The target is a peroxiredoxin family protein from Leptospirillum: MEKLSVVLASDEFEKLQAGCMMASVASVSGIEVNVFVTMAAMTCFRQKTVADRSFPKIGEVGQAAIRKKAPLFSDLLIQGKEMGSLKVFACALALDLIDSKLEEMVPVFDEVVGVATFLGKAEGGQVLFV

The starting design is a 65-residue minibinder: VSDTEVAAVAEQLIFLLYEERNDDDDDDDDVDDILEEIRDEYPDSEEILEMVDRAEDVVRRRRRA

The two are predicted to dock like this:
Amino acid sequence: MEKLSVVLASDEFEKLQAGCMMASVASVSGIEVNVFVTMAAMTCFRQKTVADRSFPKIGEVGQAAIRKKAPLFSDLLIQGKEMGSLKVFACALALDLIDSKLEEMVPVFDEVVGVATFLGKAEGGQVLFV
Amino acid sequence: VSDTEVAAVAEQLIFLLYEERNDDDDDDDDVDDILEEIRDEYPDSEEILEMVDRAEDVVRRRRRA
Repeated sequence: MEKLSVVLASDEFEKLQAGCMMASVASVSGIEVNVFVTMAAMTCFRQKTVADRSFPKIGEVGQAAIRKKAPLFSDLLIQGKEMGSLKVFACALALDLIDSKLEEMVPVFDEVVGVATFLGKAEGGQVLFV
Repeated sequence: VSDTEVAAVAEQLIFLLYEERNDDDDDDDDVDDILEEIRDEYPDSEEILEMVDRAEDVVRRRRRA
């Protein structure tokens, strides 16, 4: 696998954890990785939500991960960026829909893009929709 | 060295560096020791040795900050 694109569309905490673990491991392993945060997932990337651990959809496994101080999905993205090629893109439409700007989000994002730009970045690689 | 082993080491390094960042112990020596153990286990894997090099760079950057 040479290129992986991960679309994060869900506000389910455990899905964000799984998707970002896959993205970070792939990046550290030397795979070209692009992460696209869109729709409901964008609300989970707010600085306040991450700081307060106030994730609206979190189950037993996610609550255990927080109690055991496992890395959050945002921590996993930071490590994938530090140790590999991982880039993170915010969906422009999603930011507009929730009346937010990139400045309100955790500082993991490299660029605000539209879907067409992201599909161009994903071309030729594998795509995971989470 | 298989793709599965490379991914397993990548995962190990992710958790190691996360713990180093958030550990209350004064254990800079523990991280360095673990990185050296990984090098010793995979002395002929360019991929794994490059991952360890990048992990060391991250640790060095954190110590300077």

The site includes two helical stretches of the target, M21 to S29 and D75 to M83, with loop residues K69, A70, P71 and G84. Binder helices 1 and 3 lie against it. All structures and binding effects here are computed, not measured. Each variant mutates the parent sequence, meaning the best binder so far.

What follows from V to T at position 9, a helix 1 residue with no lasting target contact?

Prediction: The variant ranks about level, and the parent stays. T9 makes no lasting contact either, which may explain the indifference.

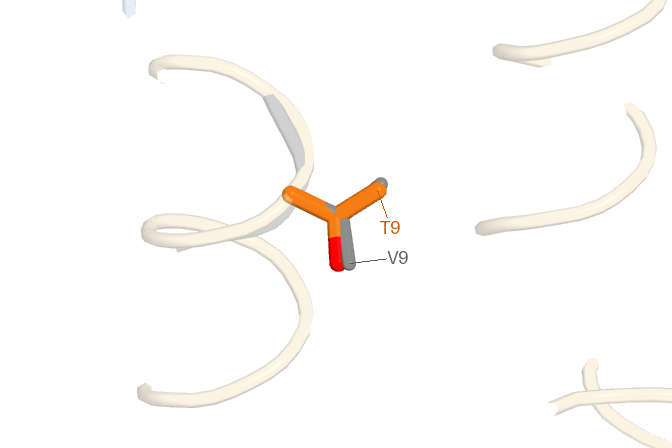
V to T at position 9, with the old side chain gray and the new orange; target residues, blue in close-ups, are too distant to appear. The close-ups each come from a single predicted structure, whose polar contacts are dashed; a bond that most other predictions lack is treated as absent in the text.

What about L to V at position 17, where the helix 1 leucine rests against target M83?

Prediction: This variant ranks higher and becomes the parent sequence. V17 touches both Q79 and M83 on the target, while binder L13 loosens its contact with M83. The shorter, branched side chain may fit this patch more closely.

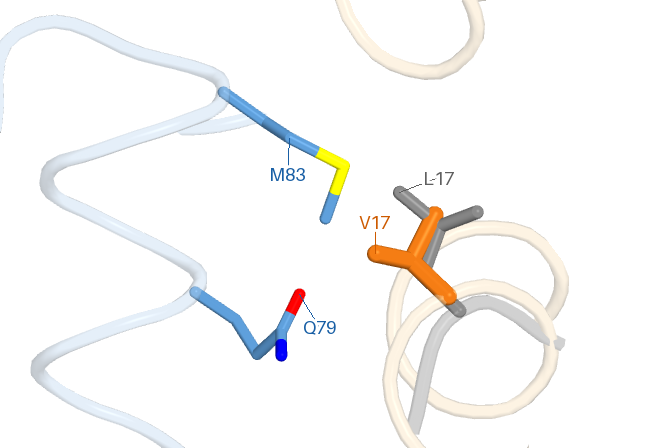
L to V at position 17, beside target Q79 and M83.

How do A to R at position 10 and R to Y at position 54 fare? A10 sits against target V28 and S29, while R54, in helix 3, hydrogen-bonds to the backbone of target V28 and M83.

Prediction: The pair ranks far lower and is dropped. No reliable bound arrangement emerges. Crowding at 10 or lost hydrogen bonds at 54 could be responsible.

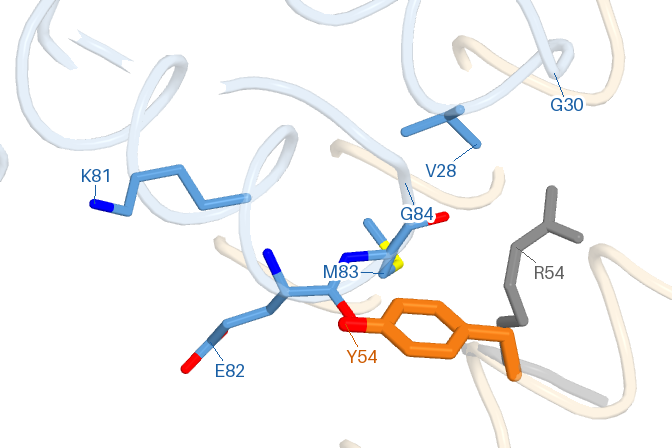
R to Y at position 54, overlaid on the parent's pose near target V28, E82, M83 and G84.

What happens with L to W at position 13 and R to Y at position 21? These helix 1 residues graze target M83 and I78, respectively.

Prediction: The mutations are predicted to weaken binding greatly and are discarded. The binder cannot be placed with confidence, so contacts cannot show which aromatic ring matters.

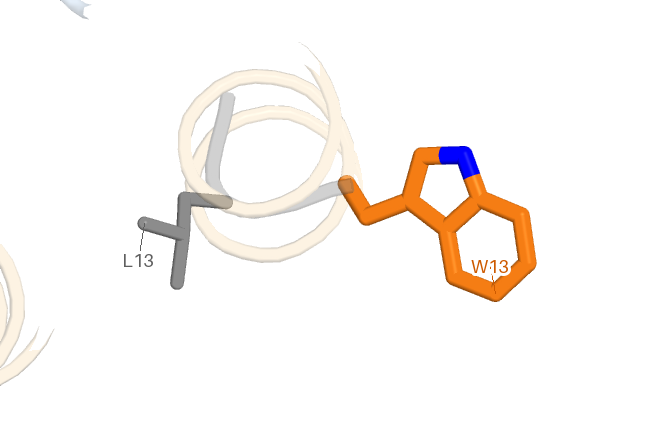
L to W at position 13, overlaid on the parent's pose, with no target residue near enough to draw.

Does R to K at position 21, where arginine brushes target I78, make a difference?

Prediction: The ranking hardly moves, so R21 stays. K21 has no persistent target contact, and binder V58 gains one with target M83. The light touch on I78 seems to contribute little.

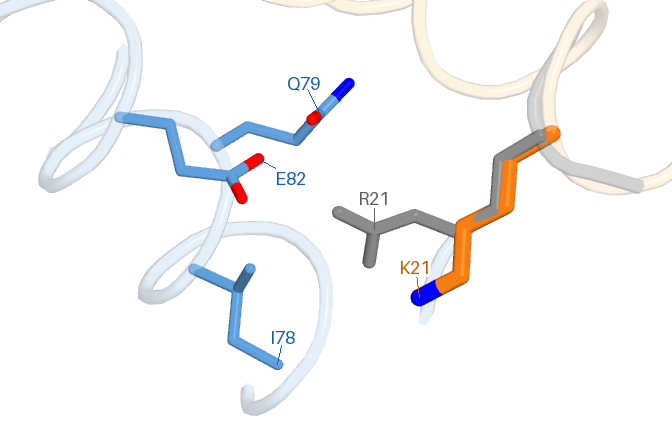
R to K at position 21, with target I78, Q79 and E82.

What comes of A to P at position 10 with E to Y at position 47? A10 meets target V28 and S29, and E47, in helix 3, just reaches S29.

Prediction: This is a far poorer predicted binder, with no dependable pose, and it is set aside. Proline lacks the backbone hydrogen that a helix needs and may distort helix 1, though this pair alone cannot assign blame.

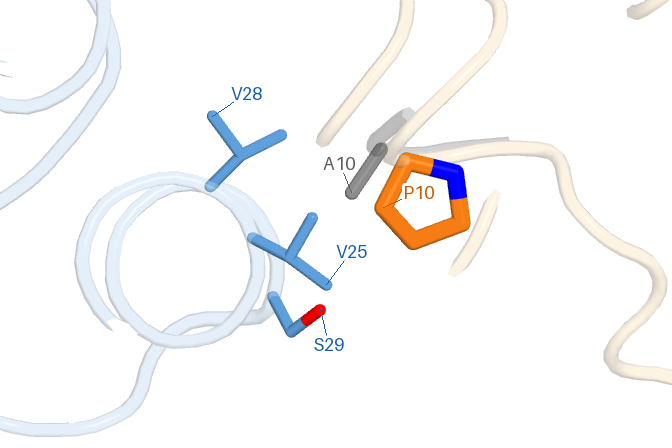
A to P at position 10, near target V25, V28 and S29.

How do I to V at position 14 and A to S at position 55 compare with the parent? I14 nestles among target S24, V25, V28 and Q79, while A55, in helix 3, grazes target M83.

Prediction: The variant ranks lower and is not kept. V14 retains V28 and Q79 but loses S24 and V25, although binder E11 now meets V25. S55 still grazes M83. Reduced nonpolar packing is a plausible cause, but the polar serine may contribute.

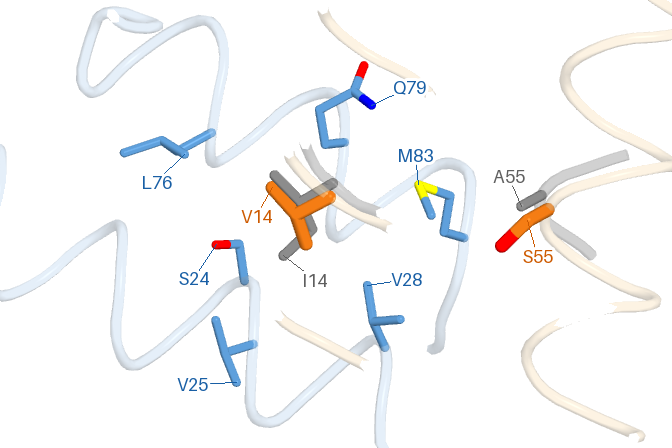
I to V at position 14 and A to S at position 55, with target S24, V25, V28, Q79 and M83.

What does Y to H at position 18 do, where the helix 1 tyrosine lies across target A70, P71 and D75?

Prediction: Predicted binding is essentially unchanged, and Y18 stays. H18 keeps P71 and hydrogen-bonds to the backbone of target K69. Binder E11 meets target V25, and binder R21 forms a salt bridge with D75. These gains may offset the lost packing.

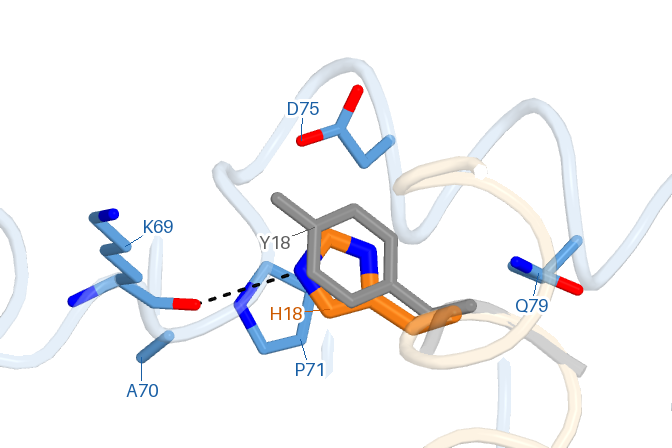
Y to H at position 18, with target K69, A70, P71 and D75.

What about E to Y at position 47 alone, where glutamate lightly touches target S29?

Prediction: It ranks alongside the parent and is not adopted. Y47 rests on S29 and hydrogen-bonds to its backbone, without evident benefit. This points to proline as the problem in the earlier pair.

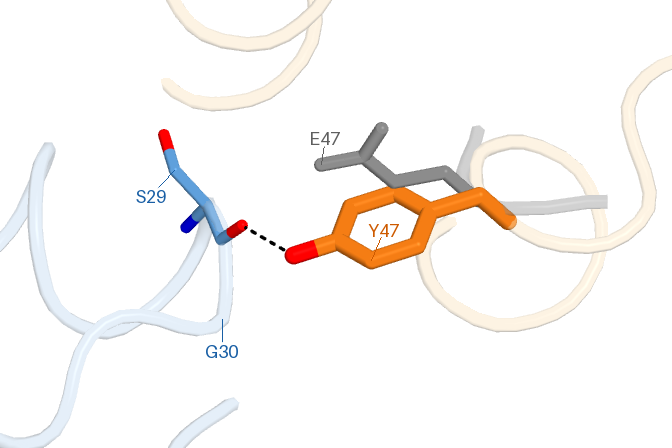
E to Y at position 47, beside target S29 and G30.

What results from A to P at position 10 with I to H at position 14? Together, the original residues cover target S24, V25, V28, S29 and Q79.

Prediction: The variant ranks far lower and is rejected, with no trustworthy pose. Proline is again suspect, and polar histidine may suit the target's valines poorly.

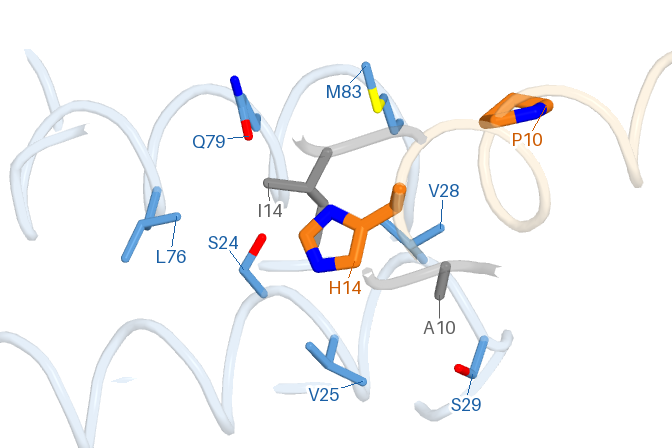
A to P at position 10 and I to H at position 14, with target S24, V25, V28, S29 and Q79.

How does V to W at position 6 fare, early in helix 1 where valine contacts target S29?

Prediction: The mutation is predicted to weaken binding sharply, so the parent stands. The binder's placement becomes uncertain. Tryptophan is probably too bulky for the space beside S29.

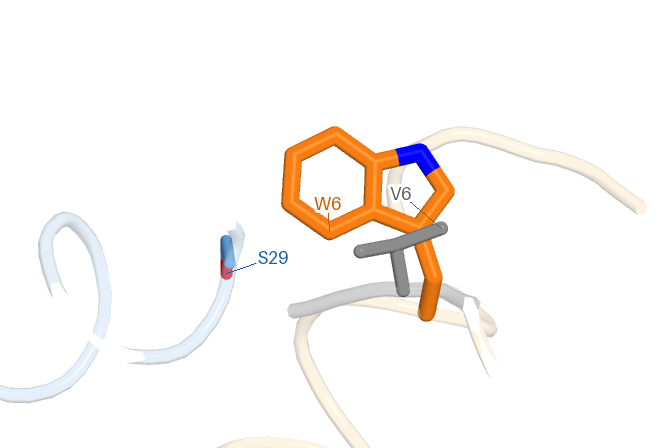
V to W at position 6, beside target S29.

What follows from E to Q at position 11 and E to D at position 50? E11, in helix 1, skims target V25, and E50, in helix 3, has no lasting target contact.

Prediction: The result is a better predicted binder, and both mutations carry forward. Q11 still skims V25 and D50 remains free of the target, so the contacts do not explain the gain. Removing a charge beside a nonpolar patch might help, but neither mutation is tested alone.

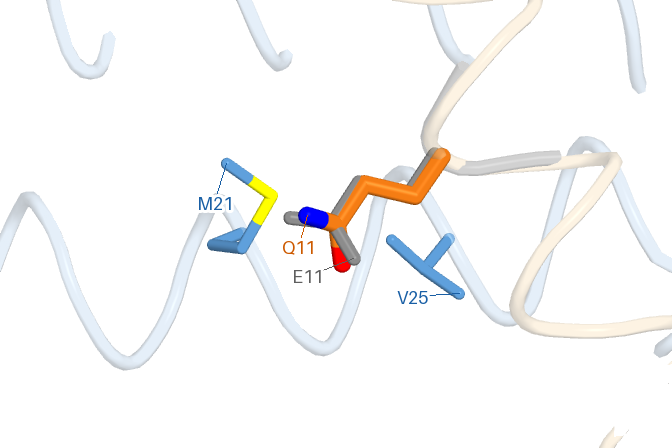
E to Q at position 11, near target M21 and V25.

What happens with A to I at position 10 and L to Y at position 13? In this parent, A10 rests on target V28 and L13 brushes target M83.

Prediction: The pair ranks far lower and is left behind. No convincing pose is found. Both side chains grow, so crowding at either position is possible.

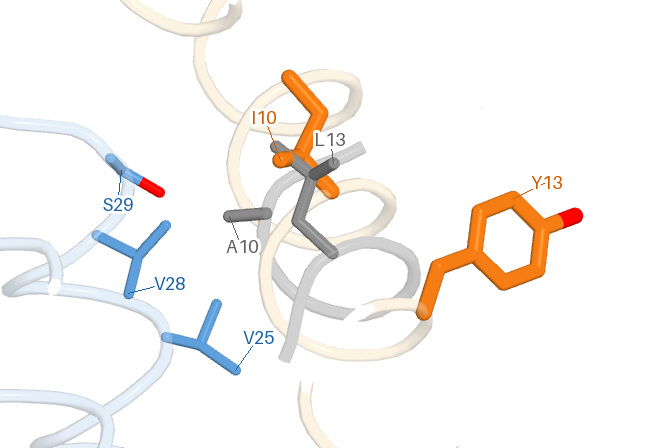
A to I at position 10 and L to Y at position 13, overlaid on the parent's pose near target V25, V28 and S29.

Does A to S at position 7 matter, where the helix 1 alanine lightly touches target V25 and S29?

Prediction: Serine makes a poorer predicted binder, and A7 stays. S7 keeps the same light contacts, while binder I14 loses a contact with target M83. A hydroxyl may be unwelcome beside V25, or serine may favor the helix less.

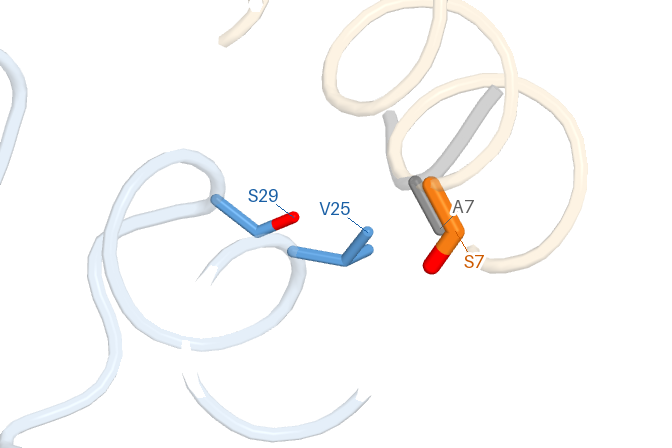
A to S at position 7, with target V25 and S29.

What about R to Y at position 54 with R to Q at position 62, both in helix 3? R54 hydrogen-bonds to the backbone of target V28 and M83 and leans on M83, while R62 forms a salt bridge with target E82.

Prediction: The variant ranks far lower, and the parent is retained. Y54 only grazes M83, Q62 has no stable contact, and binder I14 loses M83. Tyrosine apparently cannot replace arginine's backbone hydrogen bonds, though the salt bridge disappears too.

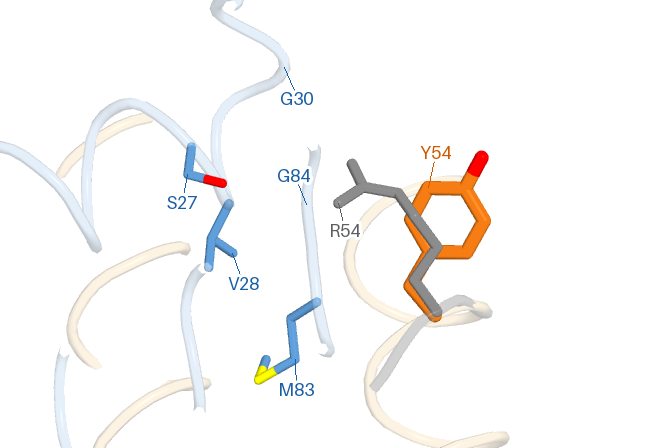
R to Y at position 54, with target S27, V28, M83 and G84.

What does A in place of E do in the mutation E to A at position 19, a helix 1 residue without a regular target partner?

Prediction: The ranking holds about steady, and E19 stays. A19 also lacks a partner, which probably explains the result, although binder Q11 settles against target V25.

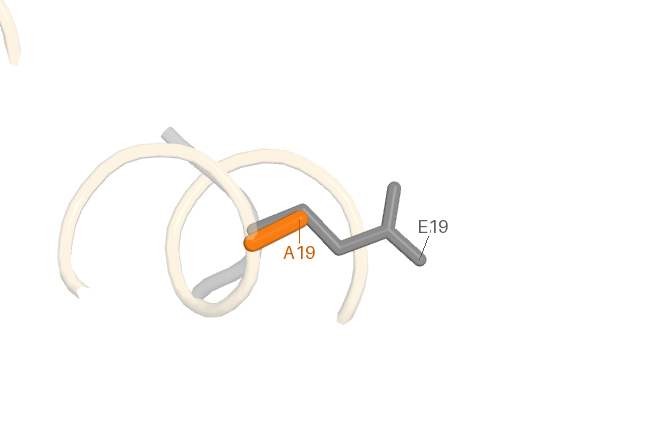
E to A at position 19, with no target residue near enough to draw.

How do V to I at position 6 and R to Q at position 62 fare? V6 contacts target S29, and R62 pairs with target E82.

Prediction: Together they are predicted to strengthen binding, and both are kept. I6 still contacts S29, Q62 gives up the salt bridge, and binder Q11 gains packing against target V25. Isoleucine may fill space that tryptophan overfills, but neither mutation can be credited alone. Tolerance of Q62 here suggests that Y54 drives the earlier pair's decline.

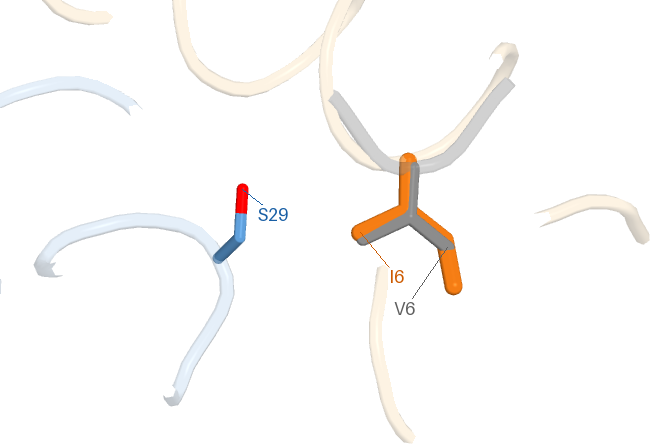
V to I at position 6, beside target S29.

The best design carries I6, Q11, V17, D50 and Q62, has a confidently predicted interface, and ranks far higher than the start: VSDTEIAAVAQQLIFLVYEERNDDDDDDDDVDDILEEIRDEYPDSEEILDMVDRAEDVVRRQRRA

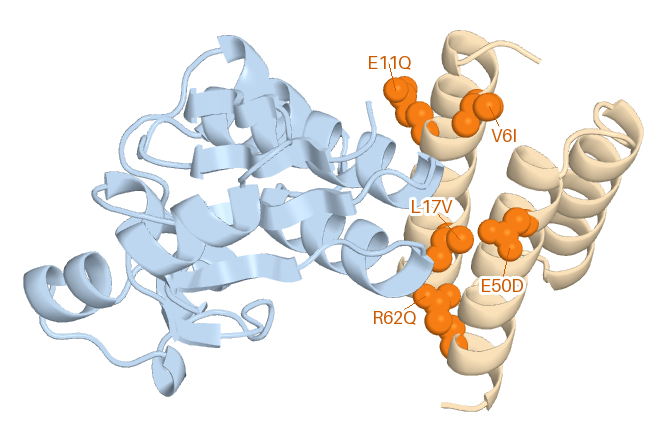
The final complex, with the target pale blue, the binder pale orange and side chains that differ from the start as orange spheres.

The predictions favor a closely fitted, largely nonpolar face on binder helix 1. Against target S24 to S29, that means isoleucine at 6 and 14, small alanines at 7 and 10, and perhaps neutral glutamine at 11. Valine is preferred to leucine at 17, against target Q79 and M83. Binder F15, never varied, covers target M21 and P71, while either tyrosine or histidine at 18 serves beside P71.

On helix 3, the predictions favor arginine at 54, bridging the backbone of target V28 and M83, flanked by nonpolar binder M51 and V58. A salt bridge from position 62 appears dispensable, and in the final model binder R21 pairs with target E82 instead. The predictions argue against tryptophan at 6, serine at 7 and proline at 10. Less certainly, because the evidence comes from paired mutations, they also disfavor bulk at 10, aromatic rings at 13, and replacing binder I14 or R54.